Swapping Side Chains on a Helical Binder for eIF3 Subunit A

Target, eukaryotic translation initiation factor 3 subunit A-like, isoform X1, from the oyster Crassostrea virginica: MATPVEHLRKDKEAVMDRLKNQEKEIDHFTRARRLEEIPLLAKQCEEEKKEAKEIFEQQEAEEIEQLKNDWQMALTTRGRLKMIEAADKDEFLKMFQEQRKEEFKKSLADFENKISEERKRRLYERKEKRREERRQKWLQEKAEEKKRLRDEQLKREREEIKETKKQGKKKQGKKKQKTEKRENNARLAQLG
Starting binder, a 92-residue minibinder: MSEKERRVREYALSRGLSEESAEVVARLLAGEGASAEEGLIELGKMSSDKLKAILRLIESDPELRDLNPAKARRVTFIIKYMLRVDEQKAAQ

In silico complex, binder last:
């Protein structure tokens, strides 16, 4: 048959288990929502990619003109090769555009990787902050329980001291009827 | 010649380019204005072997290309075009 103390201890354990389970459920729910809230970084990434693409396309005509100017300047001194070279210009311009496009693709992929790493860092940082918050809350609850148990122990000790003083008073009352005028009840009580 | 051009020239020399080729690379990638224009004129005069050496250096060195990525792209394309034409003439 369980004693009253054993019942209280089991009830505390059951309450603590429920609190731990509720905390785990809250963490799971919050984590799921935060994964959905990371679209702000993804939206920012898509906006910057759109802007970079617009700039890339706007600059294409200028880049081709700069190529043509540089090409003509270099070919002026080599330029006694002139008629055969005209047939190949369109092919070489396409090759230039393709190389420019490939470099832009690499730049976008690098940017996406940077954003992906930042999203991973934010998730990890929030996860660690949550673990620290749970640890601190658990420590606080443990300290409060420890204080409550200590207060209960101190209350029992005070009641035991009162009971000891009552028993000492009854003994000292009987002795004082016969012999004692020197002994002082307050001195013995002060020691207890 | 700017300090940046001088450093690039010394680097190209250390990588085994001739003095002529190293100066052209420095003018093209680090030079501006008239210096860059002189680099293009000299590039046009260069032999196929020197053009191949310049191309190999630029293509193998991302830090060199990062000095002026747009210019490195144009210069690389122009060299490849001139080499293609040289090869076509040799095959005839």
């Amino acid at each position: 048959m369980a004693t009253p103390v054993e019942h209280l201890r089991k009830d505390k354990e059951a309450v603590m288990d429920r609190l731990k389970n509720q905390e785990k459920e809250i963490d799971h729910f919050t984590r799921a929502r935060r994964l959905e809230e990371i679209p702000l970084l993804a939206k920012q990434c898509e906006e910057e990619k759109k802007e970079a693409k617009e700039i890339f396309e706007q600059q294409e005509a200028e880049e081709i003109e700069q190529l043509k100017n540089d090409w003509q300047m270099a070919l002026t001194t080599r330029g006694r090769l002139k008629m055969i070279e005209a047939a190949d210009k369109d092919e070489f311009l396409k090759m230039f555009q393709e190389q420019r496009k490939e470099e832009f693709k690499k730049s976008l992929a690098d940017f996406e990787n940077k954003i992906s790493e930042e999203r991973k860092r934010r998730l990890y940082e929030r996860k660690e902050k949550r673990r620290e918050e749970r640890r601190q809350k658990w420590l606080q609850e443990k300290a409060e329980e420890k204080k409550r148990l200590r207060d209960e122990q101190l209350k029992r000790e005070r009641e035991e001291i009162k009971e000891t003083k009552k028993q000492g008073k009854k003994k000292q009352g009987k002795k004082k009827q016969k012999t004692e005028k020197r002994e002082n009840n307050a001195r013995l009580a002060q020691l207890g | 010649m700017s300090e940046k051009e001088r450093r690039v020239r010394e680097y190209a020399l250390s990588r085994g380019l001739s003095e002529e080729s190293a100066e052209v690379v420095a003018r093209l990638l680090a030079g501006e204005g008239a210096s860059a224009e002189e680099g293009l004129i000299e590039l046009g005069k260069m032999s196929s072997d020197k053009l191949k050496a310049i191309l190999r250096l630029i293509e193998s060195d991302p830090e060199l290309r990062d000095l002026n990525p747009a210019k490195a792209r144009r210069v690389t394309f122009i060299i490849k075009y001139m080499l293609r034409v040289d090869e076509q003439k040799a095959a005839q």

The site lies on two helical stretches of the target, roughly E63 to M83 and E91 to E103, with I84 in the loop between them. It mixes greasy residues (L67, W71, M73, L75, F92, M95, F96) with charged ones (E63, D70, R78, R80, R100, E103). The binder meets it with helix 3, around E37 to K45, and helix 6, around R73 to K89. Every structure and every change in binding here is computed, not measured.

Each round makes its swaps on the incumbent, the best design so far, and is judged against it. Swaps carry forward only when the round is predicted to beat the incumbent. The starting binder is the first incumbent.

Problem: Indicate whether R74L+D86Q raises, lowers, or preserves predicted binding to the target.
Solution: Lowers it, by a large predicted margin, so the incumbent stays. Both residues are on helix 6. R74 forms salt bridges with the target's E63 and D70, hydrogen-bonds to Q66, and rests against L67 and F96; D86 pairs with R78. The swapped version has no reliable modelled placement. Both swaps erase a charge that faces an opposite one, a likely reason, though their shares can't be separated.

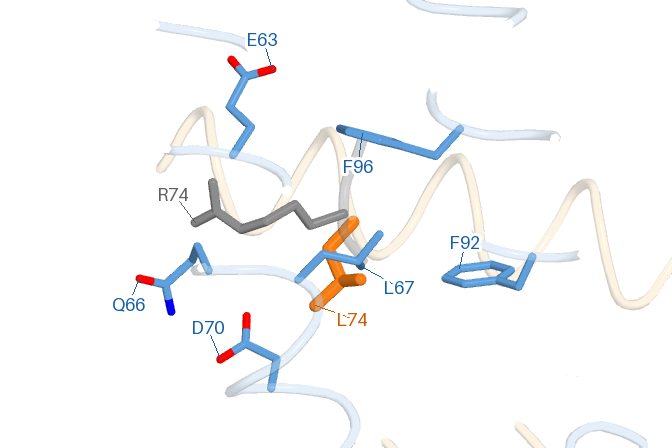
Close-up of R74L, with the old side chain gray, the new one orange and the target's E63, Q66, L67, D70, F92 and F96 blue. Throughout, dashed lines are the polar contacts of just the one model drawn; a bond that most other predictions lack is treated as absent in the text.

Problem: Evaluate the effect of S47P+R74L on the predicted affinity of the binder for the target.
Solution: Predicted affinity decreases greatly, and the incumbent stays. S47, in the loop after helix 3, only grazes the target's R78, while R74 has the rich set of contacts described above. Again the model can't place the binder dependably. Leucine can't replace arginine's charge beside E63 and D70, which may be the main loss, but the stiff proline could also contribute.

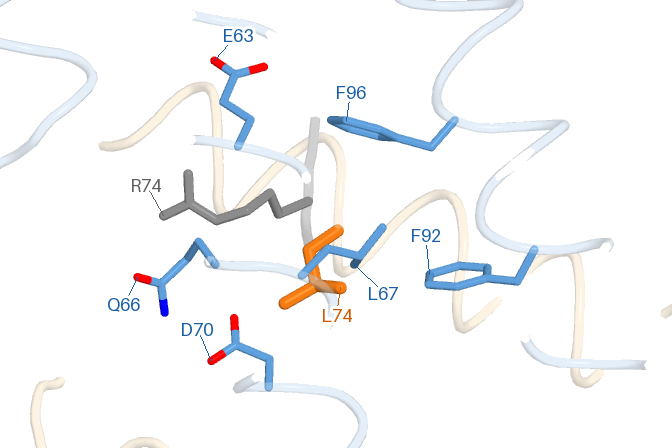
Close-up of R74L, here made alongside S47P, with the target's E63, Q66, L67, D70, F92 and F96.

Problem: Is M82F+K89M expected to increase the affinity of the binder for the target?
Solution: No; no real change is expected, and the incumbent stays. On helix 6, M82 touches the target's L75 and R78; F82 keeps both and adds A74. K89 barely reaches L81, and M89 has no lasting contact. Elsewhere, the binder's R84 gains a salt bridge with E91. Position 82 seems to accept either greasy side chain, perhaps because both suit the same mostly nonpolar patch.

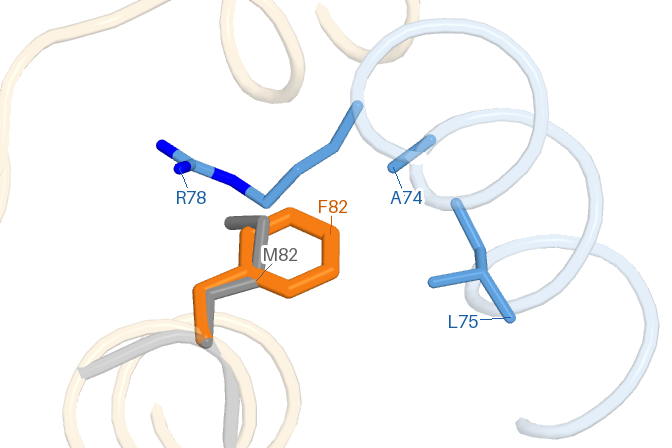
Close-up of M82F, the old binder laid onto the new pose, with the target's A74, L75 and R78.

Problem: In what direction, if any, would E37Y+R74A move predicted binding to the target?
Solution: Downward, and far, so the incumbent stays. E37, on helix 3, lies against the target's M73, and R74 holds its salt bridges to E63 and D70. With both swapped, the modelled complex loses any trustworthy arrangement. Alanine is too short and too neutral to do R74's work, a plausible cause, but E37Y is not tested alone.

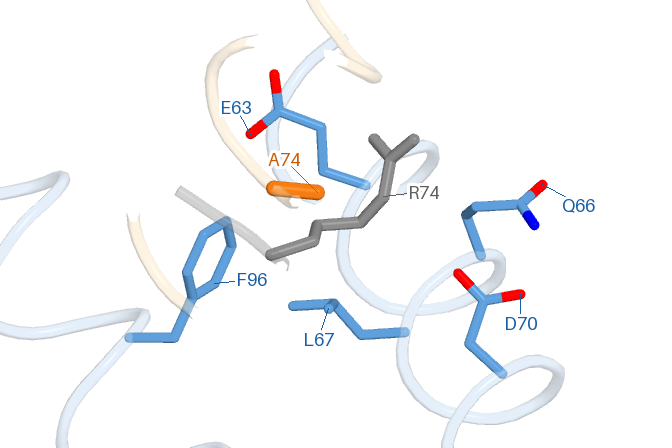
Close-up of R74A, with the target's E63, Q66, L67, D70 and F96.

Problem: Determine whether predicted binding rises after Y11W+L40S.
Solution: Yes, it rises clearly, and both swaps carry forward into a new incumbent. Residue 11, on helix 1, touches no target residue before or after. On helix 3, L40 contacts the target's D70 and M73, while the smaller S40 keeps only M73. The binder shifts in its modelled pose, bringing V85 against M83 and K89 against R80. A smaller side chain may permit that shift, but the contacts don't settle which swap helps.

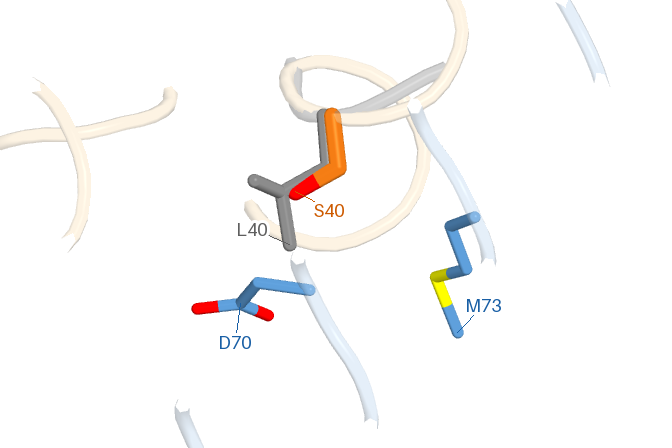
Close-up of L40S, the old binder laid onto the new pose, with the target's D70 and M73.

Problem: Indicate whether E37D+Y81W raises, lowers, or preserves predicted binding to the target.
Solution: Lowers it, plainly though not drastically; the incumbent stays. D37 still touches the target's M73, as E37 does. On helix 6, Y81 contacts W71, L75, I84 and F92, and W81 keeps all but L75. V85 gains I84. Tryptophan's extra bulk may fit this pocket poorly, although the shortened acid at 37 isn't ruled out.

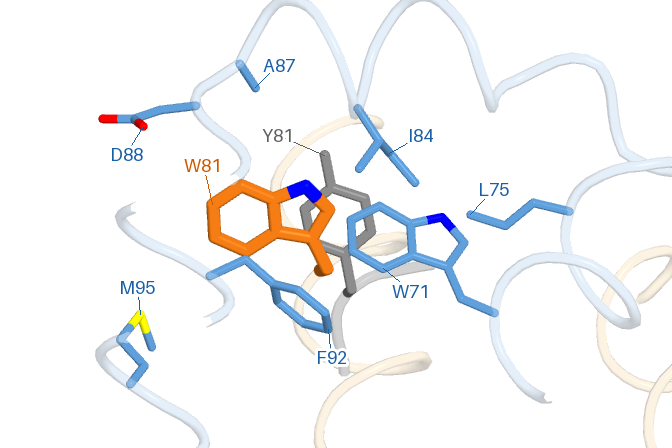
Close-up of Y81W, with the target's W71, L75, I84, A87, D88, F92 and M95.

Problem: Evaluate the effect of R7E+A70S on the predicted affinity of the binder for the target.
Solution: No discernible effect on predicted affinity, and the incumbent stays. Residue 7, on helix 1, is clear of the target with either side chain. At the start of helix 6, A70 just brushes the target's E63, and S70 forms a hydrogen bond to it. That gain may be offset because both partners give up hydrogen bonds with water.

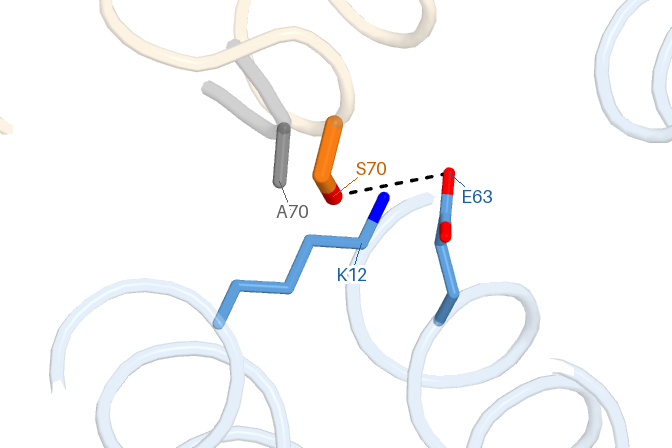
Close-up of A70S, with the target's K12 and E63.

Problem: Is R7E+E63D expected to increase the affinity of the binder for the target?
Solution: No; no real change is expected, and the incumbent stays. This E63 is the binder's own, on helix 5, and neither it nor residue 7 contacts the target before or after. The one difference at the interface is that K89 no longer rests on the target's R80. Swaps this far from the partner, one of them acid for acid, plausibly leave the interface much as it was.

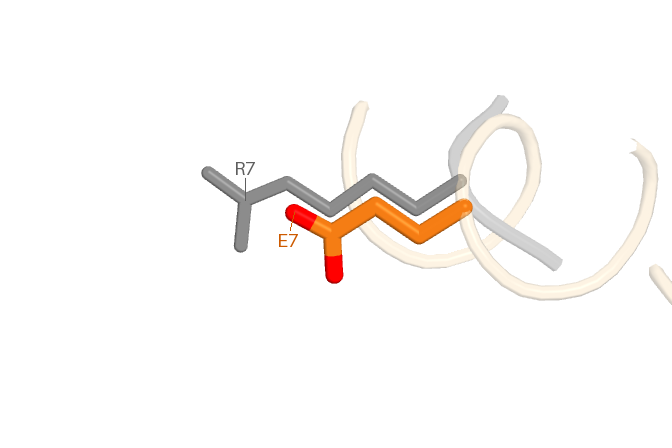
Close-up of R7E, where no target residue is close enough to be drawn.

Problem: In what direction, if any, would L67R+I78K move predicted binding to the target?
Solution: Downward, by a large margin; the incumbent stays. The binder's L67, on helix 5, makes no target contact, but I78, on helix 6, sits against the target's L67, D70 and W71. No convincing pose remains once both are changed. Lysine's charge is probably costly to bury beside L67 and W71, even with D70 near, but L67R may do harm of its own.

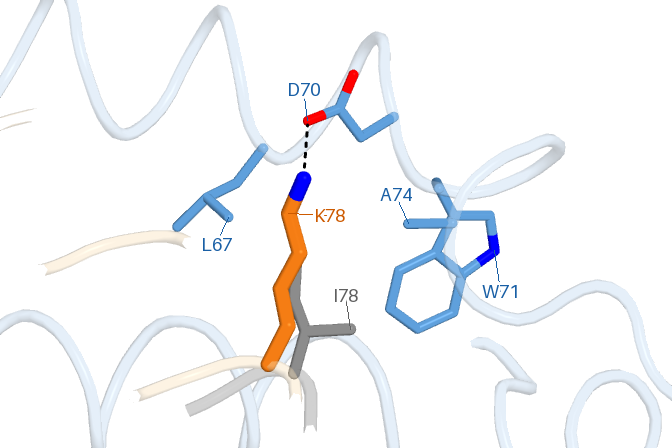
Close-up of I78K, with the target's L67, D70, W71 and A74.

Problem: Determine whether predicted binding rises after E37D+D86I.
Solution: No, it falls steeply, and the incumbent stays. D86 now forms salt bridges with two target arginines, R78 and R80, while E37 touches M73. The model finds no dependable pose for the swapped binder. Isoleucine has no charge to offer those arginines, which likely matters, though E37D is present too.

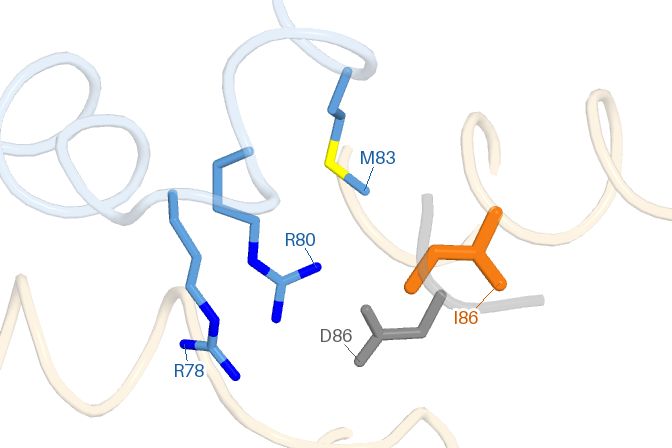
Close-up of D86I, with the target's R78, R80 and M83.

Problem: Indicate whether R73H+Y81F raises, lowers, or preserves predicted binding to the target.
Solution: Lowers it, by a large predicted margin; the incumbent stays. R73, on helix 6, pairs with the target's E103 and lies along F96 and R100, despite sharing R100's charge. Y81 touches W71, L75, I84 and F92. The swapped complex can't be modelled with confidence. Histidine's weaker charge may cost the pairing with E103, but Y81F can't be cleared of blame.

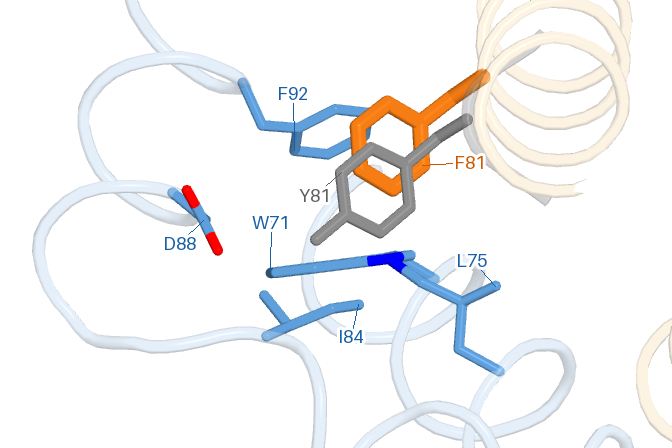
Close-up of Y81F, with the target's W71, L75, I84, D88 and F92.

Problem: Evaluate the effect of G44A+D66R on the predicted affinity of the binder for the target.
Solution: Predicted affinity decreases greatly, and the incumbent stays. G44, on helix 3, uses its backbone to hydrogen-bond with the target's R78. D66, on helix 5, has no target contact. No firm pose survives the pair. Alanine's added methyl group may crowd a close approach, but the charge reversal at 66 is an equally open explanation.

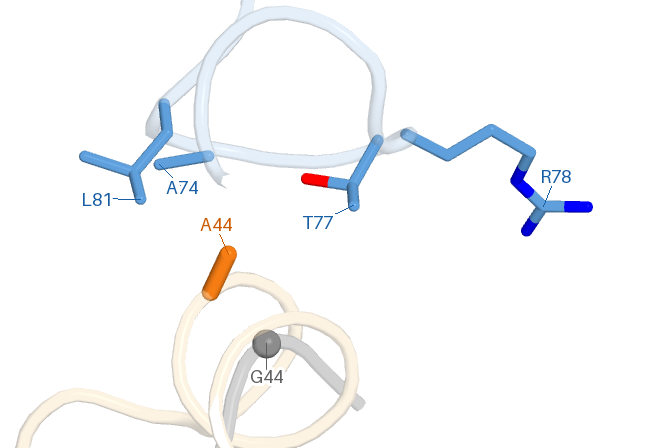
Close-up of G44A, with the target's A74, T77, R78 and L81.

Problem: Is I41E+F77Y expected to increase the affinity of the binder for the target?
Solution: No; a large decrease is expected, and the incumbent stays. On helix 6, Y77 keeps F77's contacts with the target's F92, M95, F96 and Q99 and adds a hydrogen bond to Q99. On helix 3, I41 lightly touches T77, whereas E41 moves against M73. The pose shifts, and E37 loses M73 while K89 loses R80. A charged side chain against greasy M73 is a poor match, so I41E is a suspect, not a proven cause.

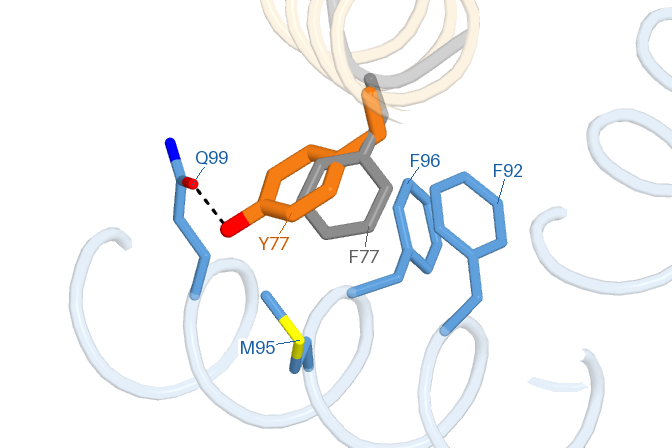
Close-up of F77Y, with the target's F92, M95, F96 and Q99.

Problem: In what direction, if any, would Y81V+V85L move predicted binding to the target?
Solution: Upward, clearly, and both swaps carry forward into a new incumbent. V81 keeps only F92 of Y81's four contacts. L85 holds V85's contacts with the target's R80 and M83 and adds I84. Nearby, F77 gains L67 and W71 but loses Q99, R73 gains contact with E103, and K89 loses R80. Trimming 81 while filling out 85 may let the greasy surfaces fit better, but the two swaps are not separated.

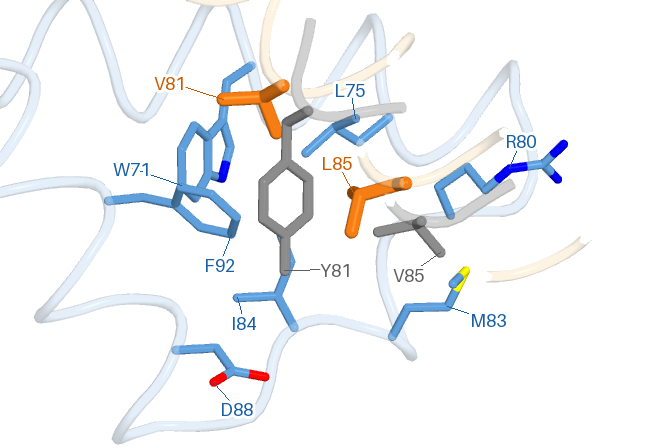
Close-up of Y81V and V85L, with the target's W71, L75, R80, M83, I84, D88 and F92.

Problem: Determine whether predicted binding rises after R74H+L85R.
Solution: No, it falls sharply, and the incumbent stays. R74 pairs with the target's D70, hydrogen-bonds to Q66 and covers L67 and F96; L85 touches R80, M83 and I84. With both changed, no pose can be trusted. The charges are probably wrong: histidine is mostly neutral where D70 favors a positive partner, and arginine at 85 would face R80's like charge.

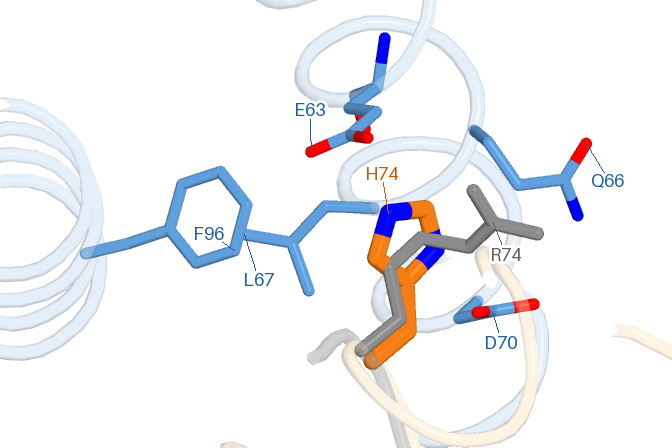
Close-up of R74H, with the target's E63, Q66, L67, D70 and F96.

Problem: Indicate whether F77M+D86L raises, lowers, or preserves predicted binding to the target.
Solution: Lowers it, by a large predicted margin; the incumbent stays. The binder adopts a different modelled pose. F77 contacts the target's L67, W71, F92, M95 and F96, but M77 keeps only F96 and turns up near D70, Q99 and R100. D86 gives up salt bridges with R78 and R80, and L86 touches nothing. Losing that charge likely hurts, as may losing the aromatic ring.

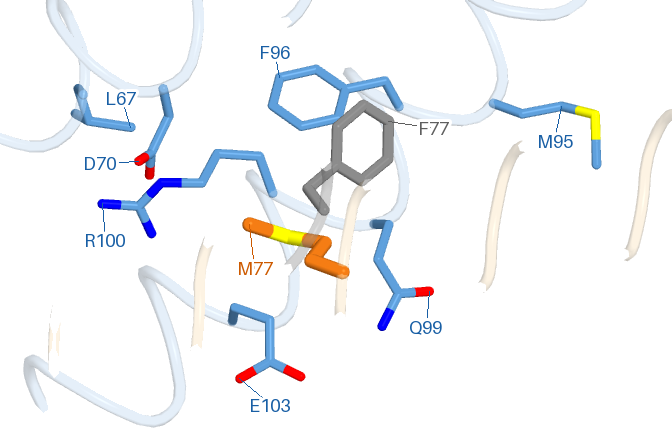
Close-up of F77M, with the target's L67, D70, M95, F96, Q99, R100 and E103.

The best design is therefore the starting binder with Y11W, L40S, Y81V and V85L, predicted to bind far better than the start: MSEKERRVREWALSRGLSEESAEVVARLLAGEGASAEEGSIELGKMSSDKLKAILRLIESDPELRDLNPAKARRVTFIIKVMLRLDEQKAAQ

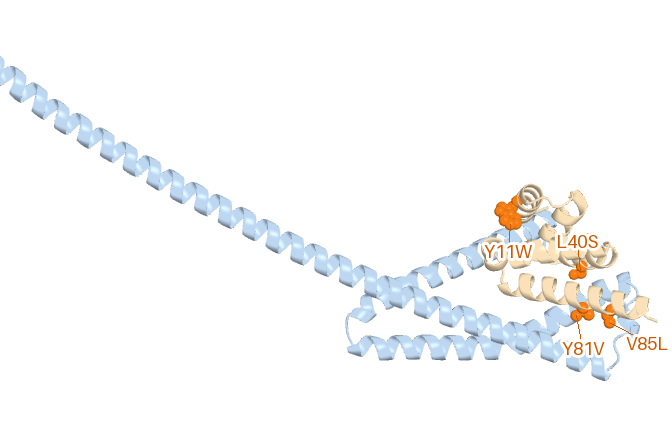
The whole final complex, target pale blue and binder pale orange, with the side chains that differ from the start as orange spheres.

What does this target want from a binder? The predictions favor a helix 6 that is greasy in the middle and charged on both sides. R74 should stay arginine, near the target's E63 and D70: leucine, alanine and histidine all fare far worse, though always with a second swap. D86 should stay acidic to meet R78 and R80, since glutamine, isoleucine and leucine fare no better, with the same caveat. R73, facing E103, is best left positive.

Between them, F77 and I78 cover L67, W71 and F96, and call for greasy side chains, aromatic at 77. Position 82 takes methionine or phenylalanine. Valine at 81 with leucine at 85 is the favored pairing; tryptophan at 81 and arginine at 85 each appear in losing rounds. On helix 3, keep G44 small and I41 uncharged, and let serine stand at 40; all three lessons rest on paired swaps. Above all, avoid removing charges that face opposite ones, or placing new charges against the greasy patch. Changes at residue 7, away from the target, appear to matter little.